Scientist: The target is microtubule associated protein 1 light chain 3 gamma.

Target sequence: MEWNQSENRPFKLRKRLATRIREATDIRAKYPNKIPVIVERYQKEKSLPKLDRTKFLVSEDISISQFIFTLRNRMSLTSTQAFYLLVNNNCLPCQSMTVAEVYRDNKDEDGFLYVTYASQEMFGDYGCDKDQ

Starting minibinder: DLYREARELSRRLMREGRLSSMSAREQRQTLRYLKELQARLKRRLARAVRRNDDEGIQAYFSALDYVDEVIERLEALM

Structure prediction before any mutation:
């Protein structure tokens, strides 16, 4: 099983910073209504599958709940399987926020928005105060 | 289709030792082809965005990620 070690590395370890900045800058300049998002499995996650892709180009007006729905469908999750999305490995986003709002507040220095998915909510800080 | 072509080509080229075993001439020819494929994918992505074709957007954006990774690896060898 095998030879997928380098292909399974986090996006930041696969790509140099200068390359990541250039990619995100070009995407944002060309498609100002789309948000470049990196979606990765929590490194200690044991039950949720890996997605077949890491980079997503998401419409700015989609809510976090809509984005979660899309990701669950791509993973073929049943309604009983828990799925949590963390921003920058720390914060559960308010699910009614748009991806653009989350991006504005949480984009990485390279210009991508990094999100992590897991089946358990016990990692990182409790979510954003905006939920409350 | 173009997504499948890009994915299959990238998978083949990223097999261990394949890029590094090419001659300098083969590496330049491969890089030129990859950049042409990249340009084609960028045009397809732009069209998908204009049409609000979410499935096309994700397919072409993912295909670009595959091709970009090969280009980066190949340029590091050259």
């Amino acid at each position: 099983m095998e030879w997928n070690q380098s292909e399974n590395r986090p996006f930041k370890l696969r790509k140099r910073l200068a390359t990541r900045i250039r990619e995100a800058t070009d995407i944002r300049a060309k498609y100002p209504n789309k948000i470049p998002v990196i979606v990765e499995r929590y490194q200690k996650e044991k039950s949720l599958p890996k997605l077949d892709r890491t980079k997503f180009l998401v419409s700015e007006d989609i809510s976090i709940s809509q984005f979660i729905f899309t990701l669950r469908n791509r993973m073929s999750l049943t309604s009983t399987q828990a799925f949590y999305l963390l921003v920058n490995n720390n914060c559960l986003p308010c699910q009614s926020m748009t991806v653009a709002e989350v991006y504005r507040d949480n984009k990485d220095e390279d210009g991508f928005l990094y999100v992590t998915y897991a089946s358990q909510e016990m990692f990182g800080d409790y979510g954003c105060d905006k939920d409350q | 289709d173009l997504y499948r072509e890009a994915r299959e080509l990238s998978r083949r080229l990223m097999r261990e030792g394949r890029l590094s075993s090419m001659s300098a001439r083969e590496q330049r020819q491969t890089l030129r082809y990859l950049k042409e494929l990249q340009a084609r994918l960028k045009r397809r992505l732009a069209r998908a965005v204009r049409r609000n074709d979410d499935e096309g957007i994700q397919a072409y954006f993912s295909a670009l990620d595959y091709v970009d990774e090969v280009i980066e690896r190949l340029e590091a060898l050259m």

The structures and effects we discuss are computed predictions, plausible but unverified by measurement.

What happens to binding if we go with L45K+A46L+F61Y+D65Y?

Colleague: Predicted binding gets far weaker. Originally, binder L45 and A46 contact target Y31, F61 nestles against target I27, K55, F56 and L57, and D65 forms salt bridges with target K15 and K55. The mutant has no reliable placement; losing that acid may contribute.

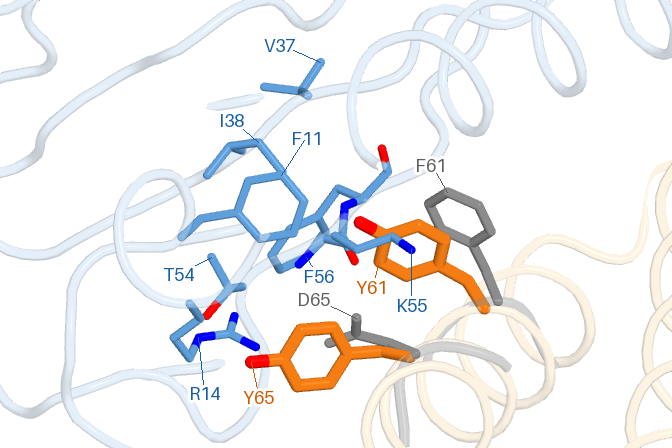
F61Y+D65Y overlaid on the baseline pose near target F11, K55 and F56, with old side chains gray, new ones orange and target residues blue. Each close-up shows one of several predicted models, with close polar atoms joined by dashes; a bond that most other predictions lack is treated as absent in the text.

Scientist: What happens to binding in the L45I+E72D mutant?

Colleague: It likely goes down. Binder L45 rests against target Y31, while E72 only grazes target K15, R16 and T19. The new contacts are uncertain, but isoleucine branches nearer the backbone and may fit Y31 less well.

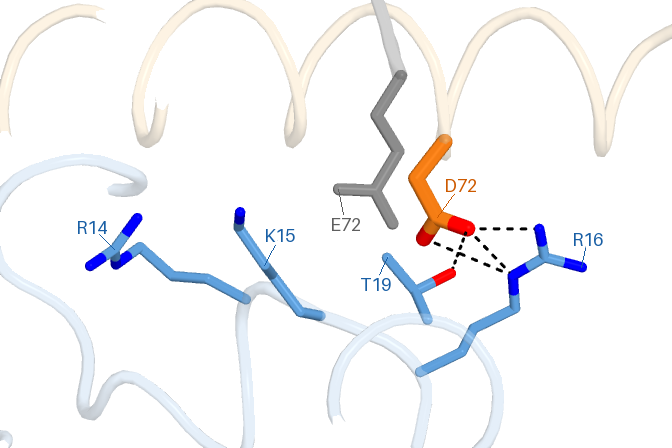
E72D near target K15, R16 and T19.

Scientist: Is the binder worse than the baseline after A46M+V49T+S62Q+E72R?

Colleague: Yes, it is predicted to bind far worse, with no clear pose. Binder A46 and V49 normally meet target Y31, and S62 meets target R53. Threonine makes a hydrophobic contact more polar, and target K15 and R16 could repel the new arginine.

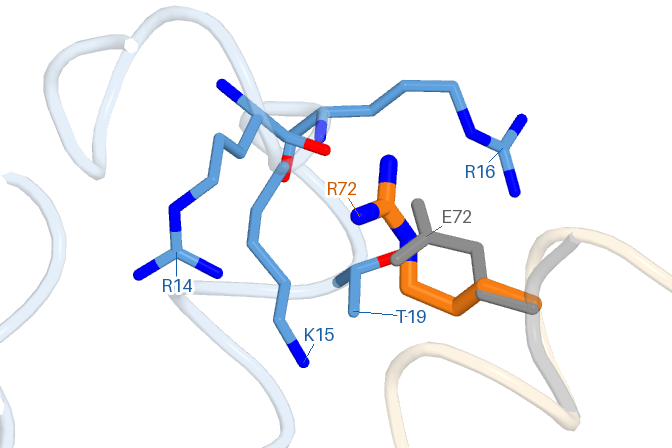
E72R overlaid on the baseline pose beside target K15, R16 and T19.

Scientist: Is L45V+Y66W a poorer binder than the baseline?

Colleague: Yes, it is expected to be poorer. Valine still contacts target Y31. However, binder Y66 hydrogen-bonds to the backbone of target D52, which tryptophan merely brushes, so losing that bond may be the cost.

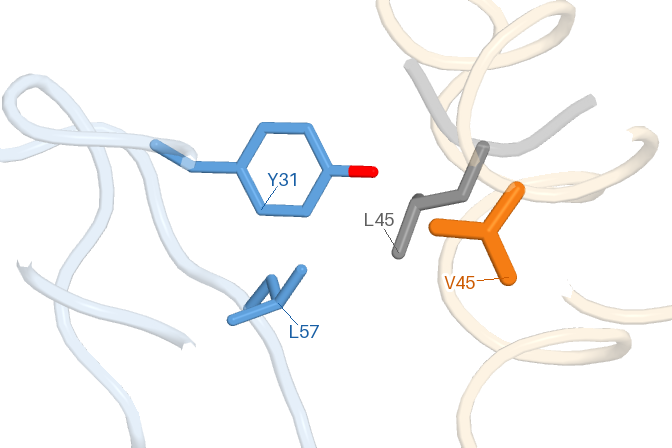
L45V with target Y31 and L57.

Scientist: For binding, is Y3W+D65L an upgrade or a downgrade?

Colleague: A large predicted downgrade, without a dependable pose. Binder Y3 hardly reaches target R53, whereas D65 pairs with target K15 and K55. Leucine is close to aspartate in size but cannot balance those positive charges.

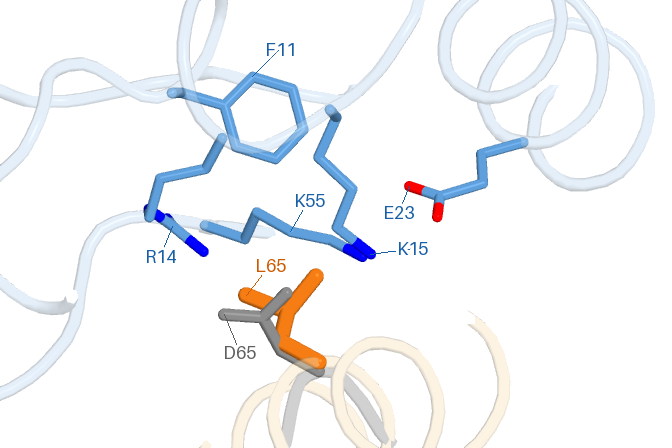
D65L overlaid on the baseline pose near target F11, K15 and K55.

Scientist: What happens if we go with F61T+S62T+D65P+E69R?

Colleague: Modelled binding gets much weaker, and the arrangement is unresolved. The binder gives up its F61 ring, its D65 salt bridges and the bridge from E69 to target R14. Proline may also distort the third helix, which carries all these contacts.

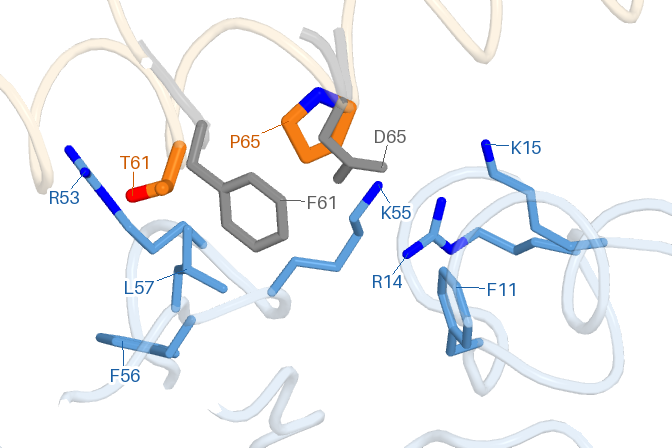
F61T+D65P overlaid on the baseline pose near target K15, K55 and F56.

Scientist: How does binding fare in the M14I+D65A mutant?

Colleague: It likely drops sharply, and no convincing pose emerges. Binder M14 only skims target E7. Alanine is small and suits helices, so the missing D65 salt bridges seem a likelier cause than crowding.

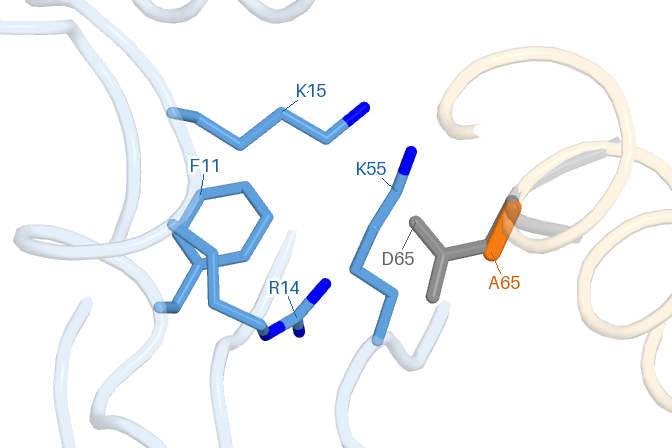
D65A overlaid on the baseline pose beside target R14, K15 and K55.

Scientist: Does V49L+D65F leave the binder worse than the baseline?

Colleague: Yes, far worse in the prediction, with its placement unclear. Leucine enlarges the side chain facing target Y31, while phenylalanine puts an uncharged ring where an acid meets two target lysines.

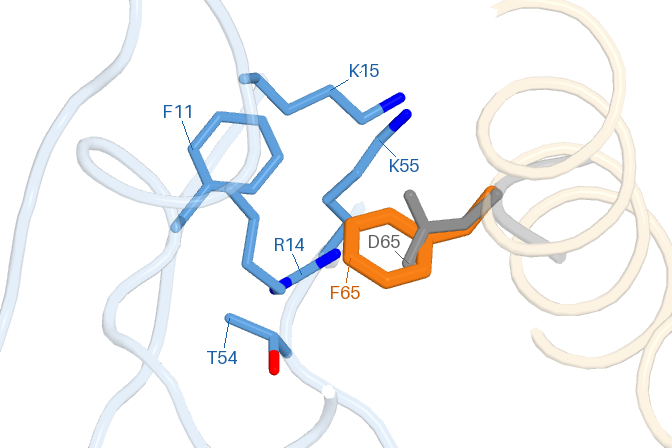
D65F overlaid on the baseline pose near target F11, K15 and K55.

Scientist: Is I57Y+Q58N+F61W+D65R a poorer binder?

Colleague: Yes, it is computed to be much poorer. Binder I57 and F61 lie against target L57, and Q58 hydrogen-bonds to that residue's backbone. The new geometry is uncertain, but larger rings may crowd, asparagine may fall short, and arginine brings positive charge toward target lysines.

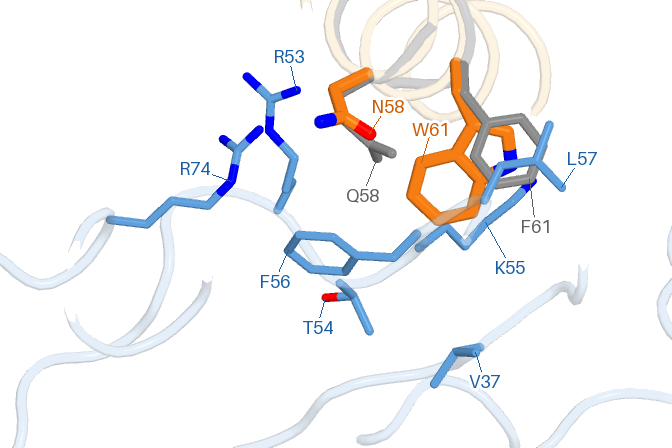
F61W+Q58N overlaid on the baseline pose near target K55, F56 and L57.

Scientist: Is D65Q+E69F an upgrade or a downgrade?

Colleague: A steep downgrade in predicted binding, with no settled pose. Two acids serving target R14, K15 and K55 disappear together. Glutamine can hydrogen-bond, but neither replacement can form a salt bridge.

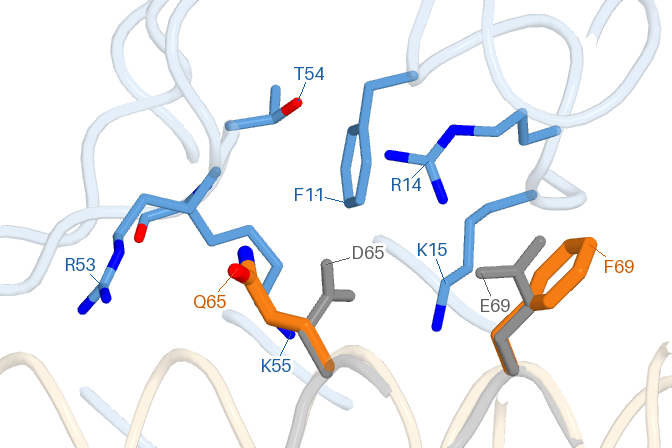
D65Q+E69F overlaid on the baseline pose near target R14, K15 and K55.

Scientist: What happens to binding with F61L+E69S?

Colleague: It is expected to weaken. The new contacts cannot be assigned reliably, but leucine offers less surface to the target patch around I27 and F56, and serine forfeits the salt bridge to target R14.

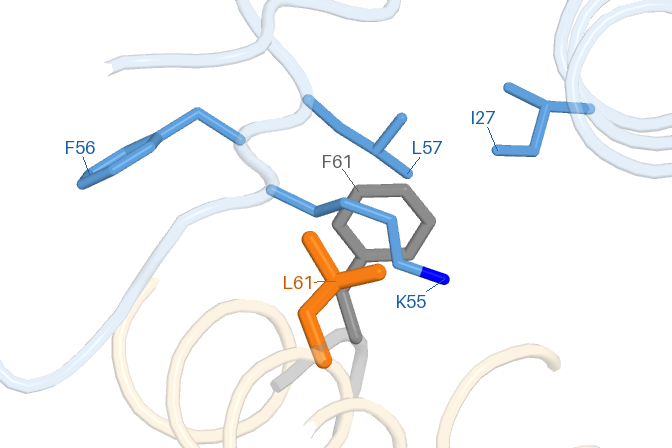
F61L with target I27, K55, F56 and L57.

Scientist: What happens in the Y33E+E72D mutant?

Colleague: Binding likely goes up, and this becomes the baseline. The shorter binder D72 rests on target T19 and hydrogen-bonds to it, where glutamate made only glancing contact. Binder E55 gains a salt bridge to target R53, while Q58 loses contact with target R74. Position 33 has no steady contact either way. Still, E72D also appeared in a weaker mutant alongside L45I, so it cannot take sole credit.

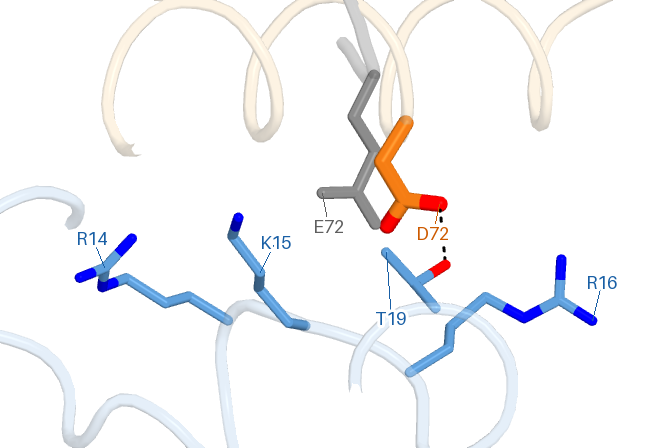
E72D beside target R14, K15, R16 and T19.

Scientist: Is the binder worse than this new baseline after L45I+E69Y?

Colleague: Yes, it is predicted to bind far worse and lacks a clear placement. Binder E69 both lies against target R14 and pairs with its charge, a pairing tyrosine cannot supply. Isoleucine may also disturb the contact with target Y31.

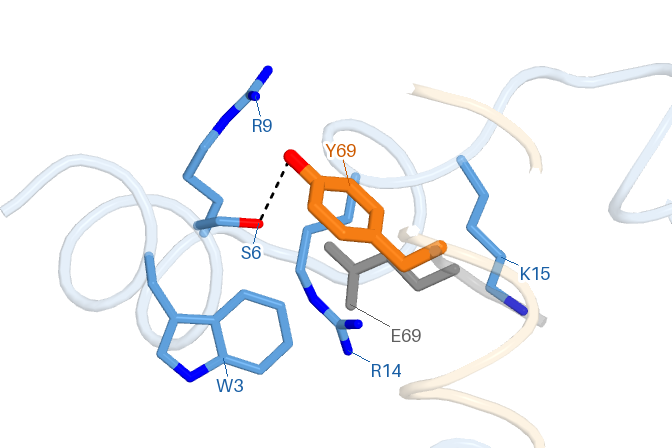
E69Y near target W3, R9 and R14.

Scientist: Is V49L+I57Q+D68N+E69Y a poorer binder?

Colleague: Yes, much poorer as modelled, with no trustworthy pose. Neutralizing binder D68 should ease repulsion from target E23. But the bridge to target R14 goes again, and polar glutamine replaces the isoleucine against target L57.

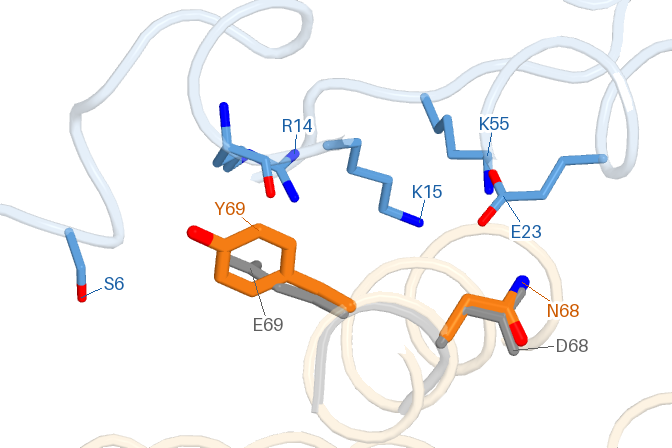
E69Y+D68N overlaid on the baseline pose near target R14, E23 and K55.

Scientist: Upgrade or downgrade for Q58V+A59S+D68R+E69L?

Colleague: A large expected downgrade, with the contacts unresolved. Valine cannot make binder Q58's side-chain hydrogen bond to the target L57 backbone, and leucine cannot bridge to target R14. Arginine might attract target E23, but K15 and K55 lie nearby too.

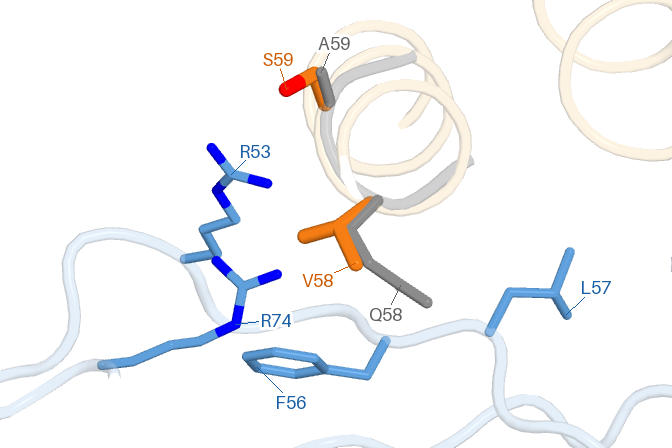
Q58V+A59S overlaid on the baseline pose near target R53, F56 and L57.

Scientist: What if we go with R11D+E55D+Q58V+F61D?

Colleague: Predicted binding gets far weaker, with no definite pose. In the baseline, binder R11 bridges to target E7, and binder E55 to target R53 and R74. Reversing the first charge, losing Q58's hydrogen bond and putting an acid on F61's largely hydrophobic patch could all hurt.

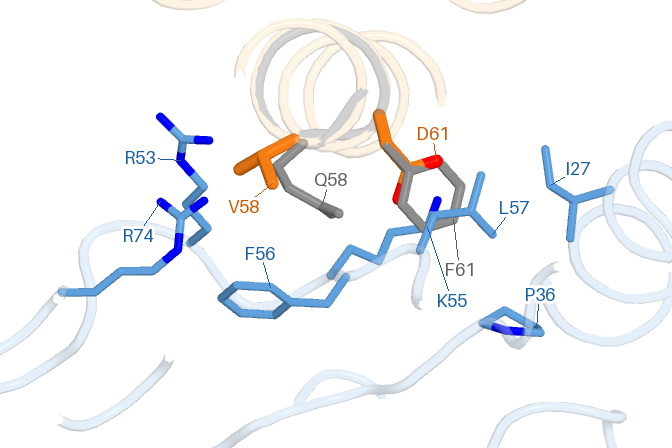
F61D+Q58V overlaid on the baseline pose near target I27, F56 and L57.

Scientist: What happens to binding in the L9V+E16P+S62G+D68E mutant?

Colleague: It likely rises substantially, making this the baseline. The longer binder E68 reaches target K15 and K55 to form salt bridges, though it also touches the like-charged E23. G62 gives up serine's contact with target R53, and positions 9 and 16 have no steady contacts. Binder Q58 and D72 gain backbone hydrogen bonds with target R53 and R16 respectively, D65 meets target F11, and binder E55 loses its bridges. Glutamate's reach is a plausible reason, but it is not isolated.

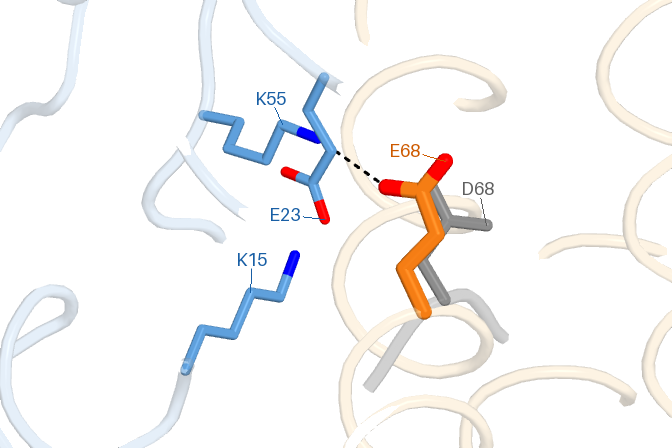
D68E with target K15, E23 and K55.

Scientist: Is the binder worse than that baseline after E36G+A63G?

Colleague: Yes, it is predicted to bind worse. Neither position steadily contacts the target before or after, so direct contacts don't explain it. Glycines may loosen the second and third helices, and binder D65 does lose touch with target F11.

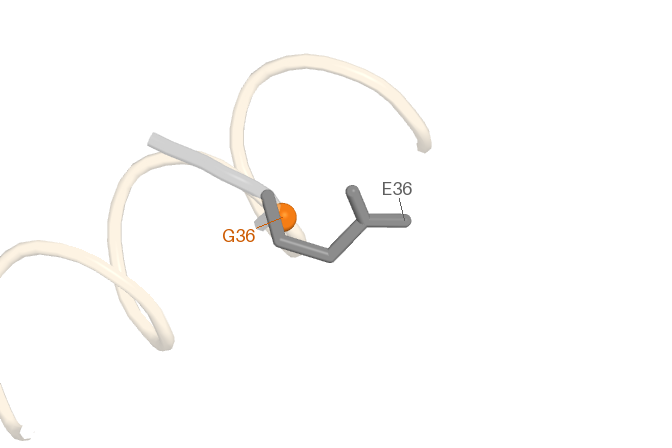
E36G, with no target residue close enough to draw.

Scientist: Which design is best overall?

Colleague: The one carrying Y33E+E72D and L9V+E16P+S62G+D68E. It is predicted to bind far better than the start, with a confidently modelled interface.

Final sequence: DLYREAREVSRRLMRPGRLSSMSAREQRQTLRELKELQARLKRRLARAVRRNDDEGIQAYFGALDYVEEVIDRLEALM

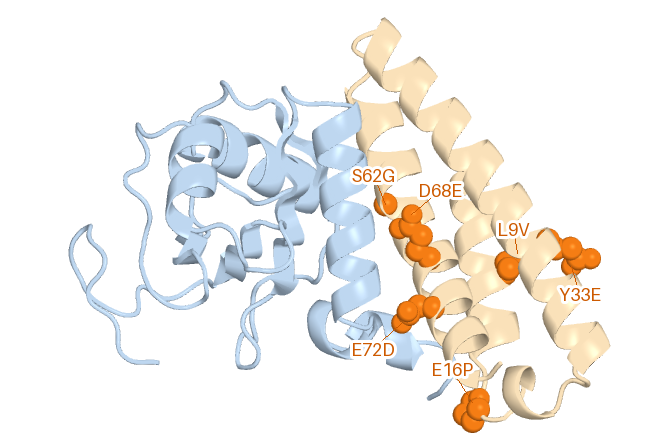
The final complex, with target pale blue, binder pale orange and side chains that differ from the start as orange spheres.

Scientist: What does this target want from a binder?

Colleague: The predictions favor a row of acids along the binder's third helix, facing the target's basic residues. In the final design, D65 pairs with target R14 and K15, E68 with K15 and K55, E69 with R14, and D72 with R16 while also hydrogen-bonding to T19. Length may matter, since the best design has the longer acid at 68 and the shorter at 72.

They also favor keeping binder F61 against target I27, P36, K55, F56 and L57, with Q58 hydrogen-bonding to the target strand and hydrophobic L45, V49 and I57 covering target Y31 and L57.

They argue against replacing binder F61, removing the acids at 65 and 69, or putting glycines at both 36 and 63. Every mutant combines several mutations, so each single-position preference remains an inference.